Substitutions in a nanobody against a Giardia prefoldin subunit

The target was a prefoldin subunit from Giardia intestinalis: MEAFVDVRMLGLWASSKAATCTNEISECQDVMHFLLAAEELLLSGKSERKVLVHLGCDVYEPGLCDLNGWIKIHLGAGIVVEMTYAEAKKYLTRRIRDLTDEIDELHKTMADCAALCSN

The starting nanobody, numbered sequentially, was: QVQLVESGGGLVQPGGSLRLSCAASGFGFKRYLMYWVRQAPGKGPEWLSHMDPYGGVKKYTDSVKGRFTISRDNAKNTLYLQMNSLKPDDTAVYYCVALELDDDAEYYWGQGTQVTVSS

This is the structural model for those sequences.
């Protein structure tokens, strides 16, 4: 028994998934930017960074982030792990590459679906 | 083996525009996050803008948001920065930077191109 494939629904699914991957890349790039700023401070001899700490209800206060410490990375599905800055950089670069490869495959799927629907 | 060559700099009047190019060779361009960084005399590097390997995500620092546009042409292995509404404060050496998306996460820097905004 074969599952029937609705070409229009497959194309829509691939497009939606590609948008989700793009949003995750954007989040990974935001963290990469933070890590680059931290690396710059460490090279200048600083070991702490002033940050705004979110207290909830859009309330913030000044705080200090230990640049030699750990940061929390959200892996999805509610899973959060702590990493060093060096580990986070490696994880994020690999994750962005994997997401980019997935988007490439999804765009191939979208193109195939578009070609089939034009008939 | 990674080589990055910036071009398109020069002297321009305030309010003017320039388009910088960064020609990349010696690697698979799509494997890299690409950045524009500038350094004014006596100041530290300012990370202006970056984009993902696929080109779907573009990020800017507040000082250039709305005036500068990053883009890439993966078929030509070229990164671009369109700079509009230039100000004297934009005077700096502009660098193209590539971050490899693998476990080493190394940065490769171009030689830089001078942009001078002056009457």
């Amino acid at each position: 028994m074969e599952a029937f494939v609705d070409v229009r629904m497959l194309g829509l699914w691939a497009s939606s998934k590609a948008a989700t991957c793009t949003n995750e890349i954007s989040e990974c790039q935001d963290v990469m930017h933070f890590l680059l700023a931290a690396e710059e401070l460490l090279l200048s001899g600083k070991s702490e960074r002033k940050v705004l700490v979110h207290l909830g209800c859009d309330v913030y206060e000044p705080g200090l982030c230990d640049l030699n410490g750990w940061i929390k990375i959200h892996l999805g599905a509610g899973i959060v792990v702590e990493m060093t800055y060096a580990e986070a950089k490696k994880y994020l670069t690999r994750r962005i590459r994997d997401l980019t490869d997935e988007i490439d495959e999804l765009h191939k799927t979208m193109a195939d679906c578009a070609a089939l629907c034009s008939n | 083996q990674v080589q990055l060559v910036e071009s398109g700099g020069g002297l321009v009047q305030p309010g003017g525009s320039l388009r910088l190019s960064c020609a990349a060779s010696g690697f698979g361009f799509k494997r890299y996050l690409m950045y524009w960084v500038r350094q004014a005399p006596g100041k530290g590097p300012e990370w202006l803008s970056h984009m993902d390997p696929y080109g779907g995500v573009k990020k800017y620092t507040d000082s250039v948001k709305g005036r500068f546009t990053i883009s890439r042409d993966n078929a030509k292995n070229t990164l671009y920065l369109q700079m509009n509404s230039l100000k004297p404060d934009d005077t700096a050496v502009y660098y193209c930077v590539a971050l490899e998306l693998d476990d080493d996460a190394e940065y490769y820097w171009g030689q830089g191109t001078q942009v001078t905004v002056s009457s």

All structures and binding effects were computed rather than measured, and may be mistaken.

His50→Asn/Leu101→His, in CDR2 and CDR3, was predicted to diminish binding, so the start remained the working design. Neither nanobody could be placed reliably on the target, leaving no contacts to explain the difference.

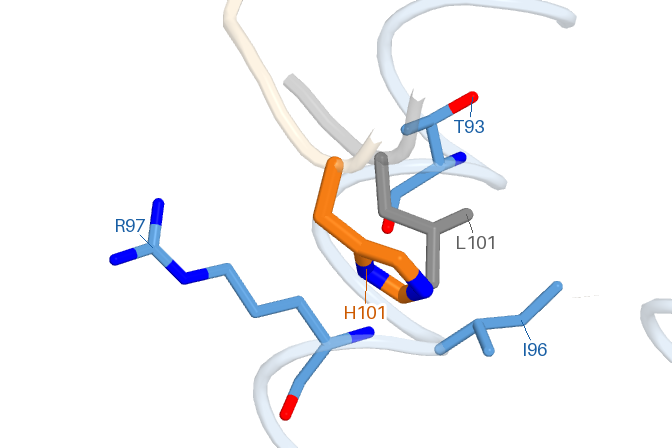
Leu101→His near target Thr93, Ile96 and Arg97, with the old side chain gray, the new one orange and target residues blue. Each close-up shows one of several predicted models, with close polar atoms joined by dashes; the discussion ignores those that don't recur across predictions.

Tyr35→Ile/Gly56→Leu boosted predicted binding and became the working design. The nanobody now had a defined placement, with CDR2 Leu56 against target Ile103 and CDR1 Ile35 just grazing target Leu36. Leucine offered a hydrophobic contact that glycine could not, although neither substitution was tested alone.

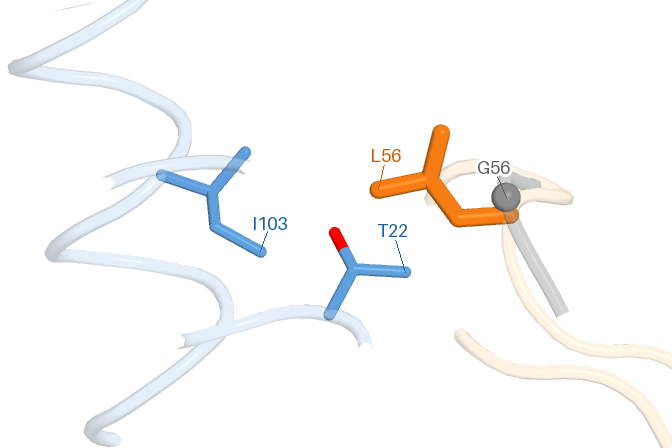
Gly56→Leu beside target Thr22 and Ile103.

Val57→Leu/Leu101→Ile was predicted to diminish binding greatly and was dropped. CDR2 Val57 had rested on target Ile25, Ser26 and Gln29, and Leu101 on target Thr93 and Ile96. The variant had no dependable placement, suggesting that side-chain shape mattered at one or both sites.

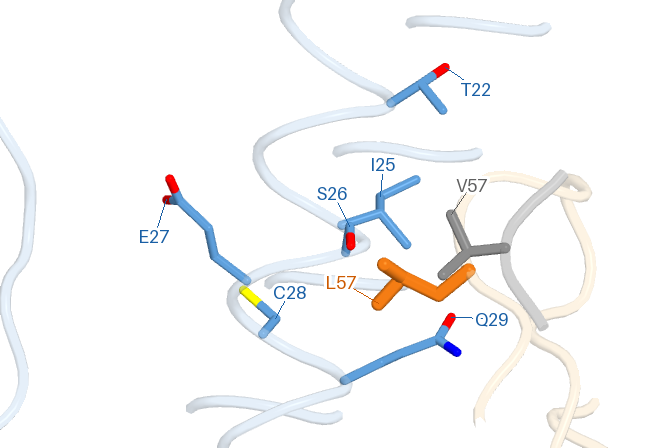
Val57→Leu overlaid on the earlier pose, near target Ile25, Ser26 and Gln29.

Arg31→Glu/Ala105→Glu sharply diminished predicted binding. CDR1 Arg31 had sat near the like charge of target Arg97, yet reversing it left the variant without a convincing pose. CDR3 Ala105 had touched target Lys89 and Thr93, where a larger glutamate may not have fitted.

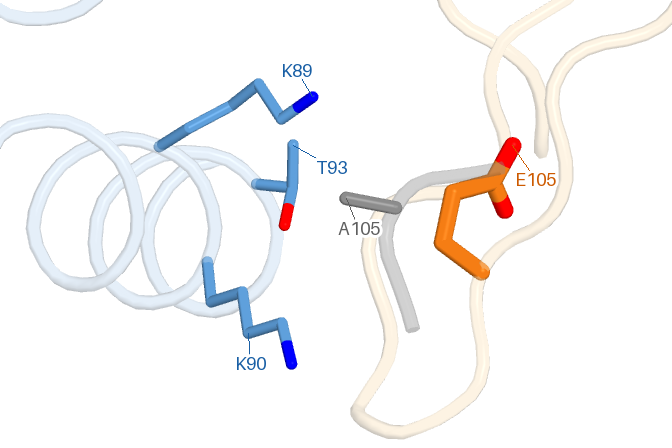
Ala105→Glu overlaid on the earlier pose, near target Lys89, Lys90 and Thr93.

With Pro53→Tyr/Leu99→Phe, modelled binding was greatly diminished. CDR2 Pro53 had contacted target Thr100, and CDR3 Leu99 target Thr93. The variant could not be positioned confidently, perhaps because aromatic rings crowded that helix face.

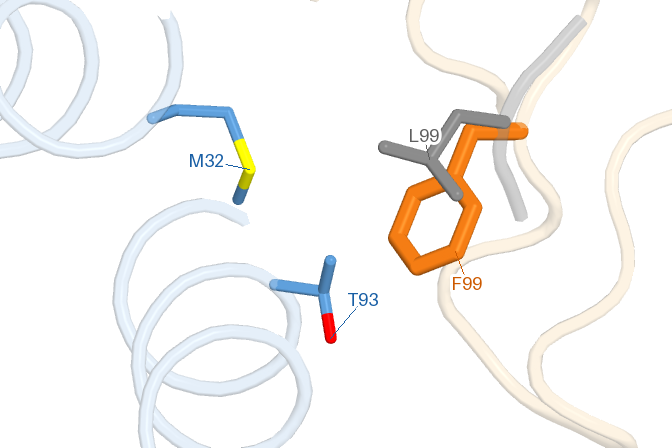
Leu99→Phe overlaid on the earlier pose, near target Met32 and Thr93.

Asp52→Glu/Leu101→Arg was expected to diminish binding severely. The backbone of CDR2 Asp52 had hydrogen-bonded to target Gln29, and Leu101 had covered target Thr93 and Ile96. No reliable pose remained, possibly because arginine brought charge to a spot suited to nonpolar packing.

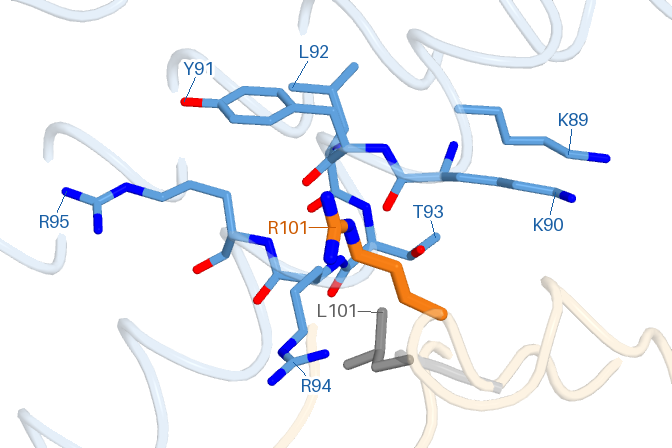
Leu101→Arg overlaid on the earlier pose, near target Lys90, Thr93 and Arg94.

Arg31→Gly/Tyr107→Leu diminished predicted binding by a wide margin. CDR3 Tyr107 had lain against target Leu36 and Glu39, making a hydrogen bond to the latter that leucine could not supply. Glycine removed the like charge near target Arg97 but may have loosened CDR1. The pose became uncertain, and either substitution could have been responsible.

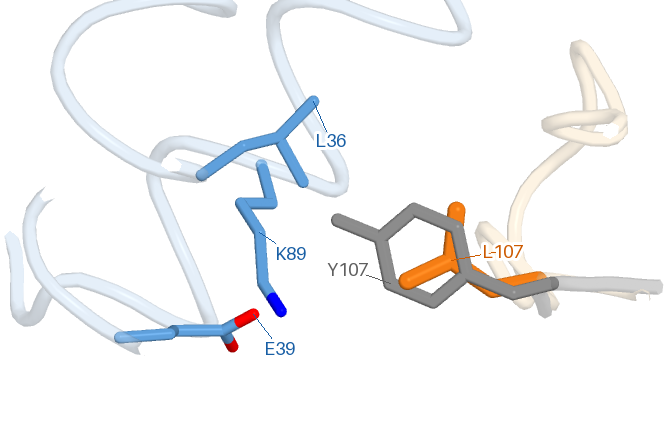
Tyr107→Leu with target Leu36, Glu39 and Lys89.

Arg31→Glu/Leu56→Tyr was predicted to diminish binding steeply. Tyrosine replaced the leucine resting on target Ile103, and the nanobody lost its defined placement. Every variant removing Arg31 had fared badly, hinting that it was useful despite target Arg97, though each carried a second substitution.

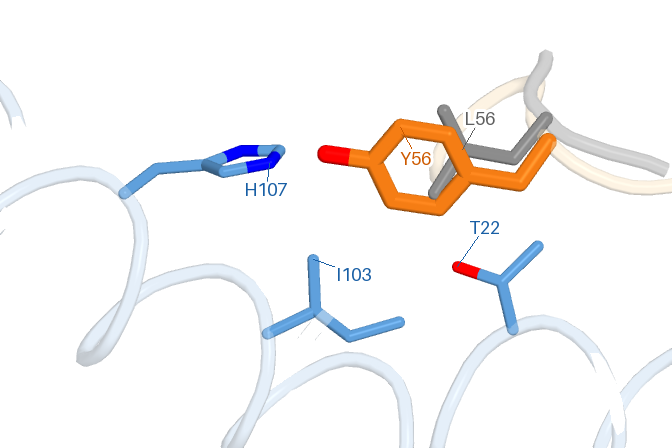
Leu56→Tyr overlaid on the earlier pose, near target Thr22, Ile103 and His107.

Lys30→Arg/Tyr54→Leu was predicted to boost binding and was carried into the working design. In CDR1, Lys30 had made no lasting contact, whereas Arg30 formed a salt bridge with target Asp104. In CDR2, Tyr54 had touched target Thr100 and hydrogen-bonded to Asp104, while Leu54 lay against target Thr100 and Ile103. The pair plausibly divided the work, with arginine meeting the acid and leucine the hydrophobic patch.

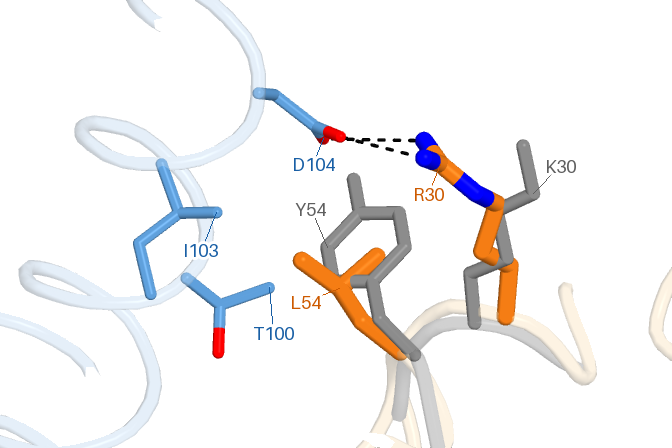
Lys30→Arg/Tyr54→Leu with target Thr100, Ile103 and Asp104.

Asp52→Ser/Asp102→Tyr greatly diminished computed binding. Both aspartates had hydrogen-bonded through their backbones, Asp52 to target Gln29 and CDR3 Asp102 to target Thr93. The variant lacked a trustworthy pose, so the new side chains may have disturbed the loop shapes supporting those bonds.

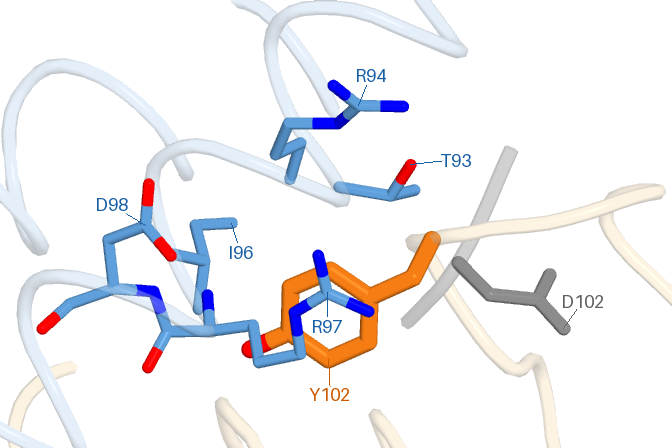
Asp102→Tyr overlaid on the earlier pose, near target Thr93, Arg94 and Arg97.

Glu100→Pro/Tyr107→Leu left predicted binding essentially unchanged and was not kept. CDR3 position 100 only brushed target Thr93 with either residue. Leu107 lost the hydrogen bond to target Glu39 and scarcely reached target Leu36, while binder Pro53 shifted from target Thr100 to Ile96. Tyr107 therefore seemed dispensable, at least in this setting.

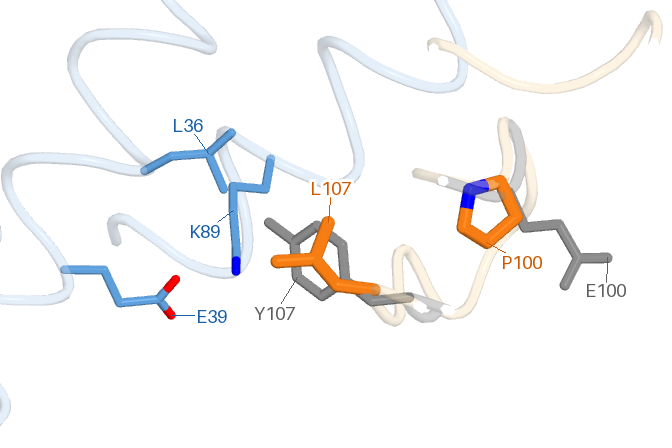
Glu100→Pro/Tyr107→Leu with target Leu36, Glu39 and Lys89.

Arg30→Tyr/Leu56→Met was predicted to diminish binding. Tyr30 gave up the salt bridge to target Asp104, and Met56 contacted target Thr22 instead of Ile103. Binder Asp52 also lost its backbone bond to target Gln29. These losses apparently outweighed a new hydrogen bond from binder Tyr107 to target Lys89.

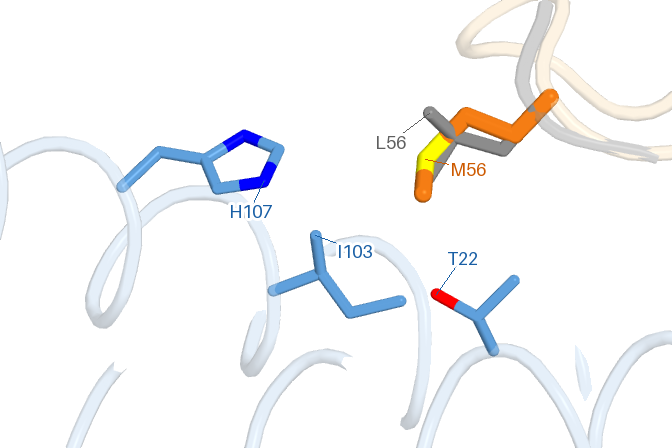
Leu56→Met with target Thr22, Ile103 and His107.

Ile35→Tyr/Lys58→Ala boosted modelled binding and became the working design. The restored Tyr35 lightly touched target Met32 and Leu36, and CDR2 position 58 had no persistent contact before or after. Framework Trp47 gained a hydrogen bond to target Glu40, while binder His50 and Val57 each lost one to target Gln29. These contacts did not clearly explain the gain.

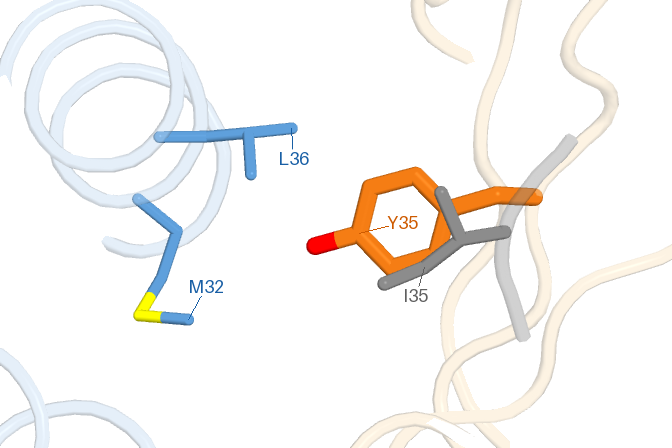
Ile35→Tyr beside target Met32 and Leu36.

Met51→Lys/Leu54→Met, both in CDR2, was expected to diminish binding greatly. Met51 had skimmed target Gln29, and Lys51 made no stable contact. Met54 still met target Thr100 and Ile103 and added Asp104. The interface offered little explanation, though a charge at position 51 may have upset the nanobody's own packing.

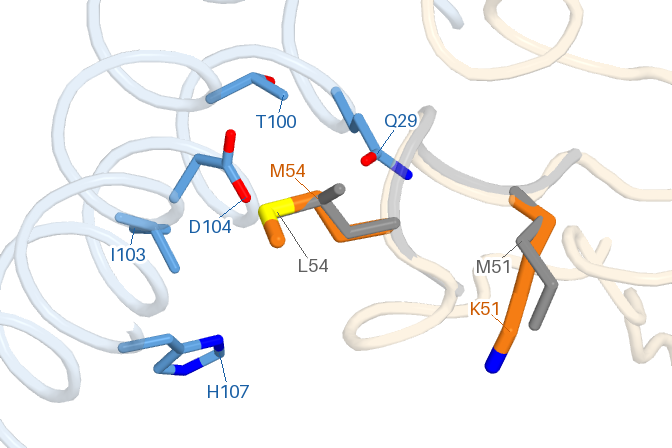
Met51→Lys/Leu54→Met with target Gln29, Thr100, Ile103 and Asp104.

For Arg30→Lys/Asp52→Asn, the prediction was diminished binding. Asn52 lay against target Ile25 as aspartate had, but Lys30 did not keep the salt bridge to target Asp104, and binder Trp47 lost its bond to target Glu40. Positive charge alone seemed insufficient at position 30, perhaps because the bridge needed arginine's reach.

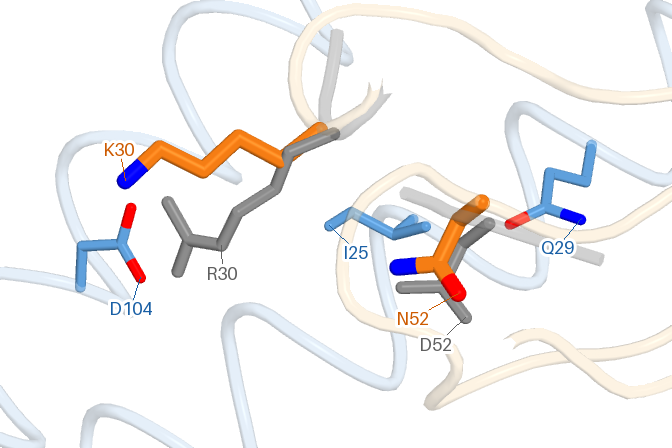
Arg30→Lys/Asp52→Asn with target Ile25, Gln29 and Asp104.

His50→Asp/Lys59→Arg diminished predicted binding. Asp50 hydrogen-bonded to target Gln29 but lacked histidine's packing against target Gln29 and His33. CDR2 Arg59 preserved lysine's hydrogen bond to target Ser26 and salt bridge to Asp30, but no longer rested on Gln29. Thinner packing around that glutamine was a plausible cause.

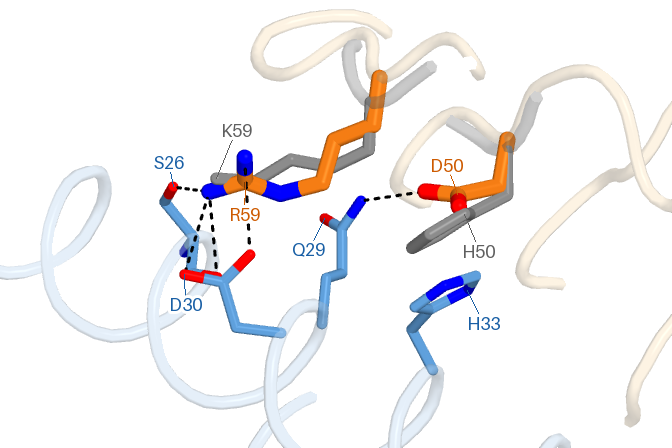
His50→Asp/Lys59→Arg with target Ser26, Gln29, Asp30 and His33.

Leu54→Arg/Leu101→Phe was predicted to diminish binding. Arg54 gained a salt bridge to target Asp104 but left Ile103. Leu101 had nestled against target Thr93, Ile96 and Arg97, whereas Phe101 found no consistent contact. The added charge pairing apparently could not repay the lost packing.

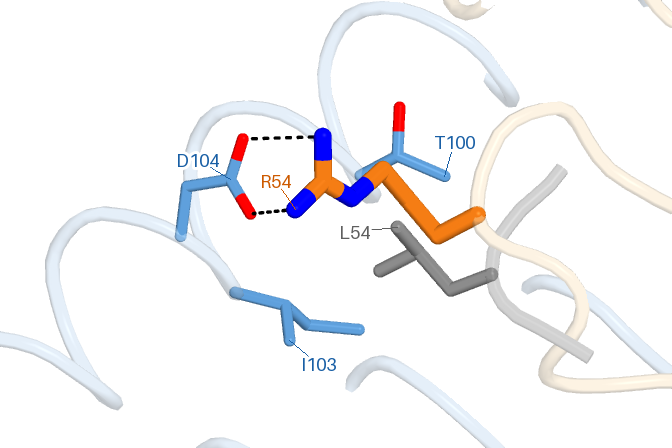
Leu54→Arg with target Thr100, Ile103 and Asp104.

The best design overall carried Lys30→Arg/Tyr54→Leu/Gly56→Leu/Lys58→Ala, with position 35 back at tyrosine. It was predicted to bind far better than the start, with moderate confidence in its modelled interface.

Its sequence was: QVQLVESGGGLVQPGGSLRLSCAASGFGFRRYLMYWVRQAPGKGPEWLSHMDPLGLVAKYTDSVKGRFTISRDNAKNTLYLQMNSLKPDDTAVYYCVALELDDDAEYYWGQGTQVTVSS

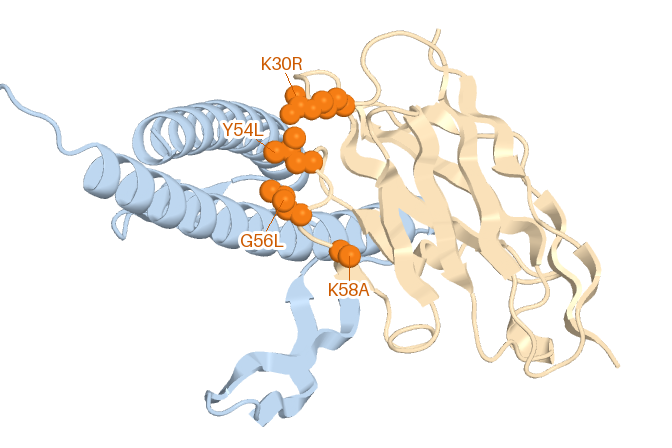
The final complex, with the target pale blue, the binder pale orange and side chains differing from the start as orange spheres.

The predictions favored a binder spanning two helical stretches of the target. Along one, they favored leucines at binder positions 54 and 56 against target Ile103, Pro53 on target Thr100, and arginine at position 30 to reach target Asp104. Binder Leu101 fitted against target Thr93, Ile96 and Arg97, beside a backbone hydrogen bond from binder Asp102. Along the other stretch, they favored binder His50 on target Gln29 and His33, compact Val57 on target Ser26 and Gln29, Lys59 paired with target Asp30, and Trp47 meeting target Leu36 and Glu40.

The predictions disfavored replacing binder Leu101, Arg31 or Asp52, putting aromatic rings at positions 53, 56, 99 or 102, and adding charge at 51 or 105. Because substitutions always came in pairs, each of these single-position preferences remained an inference.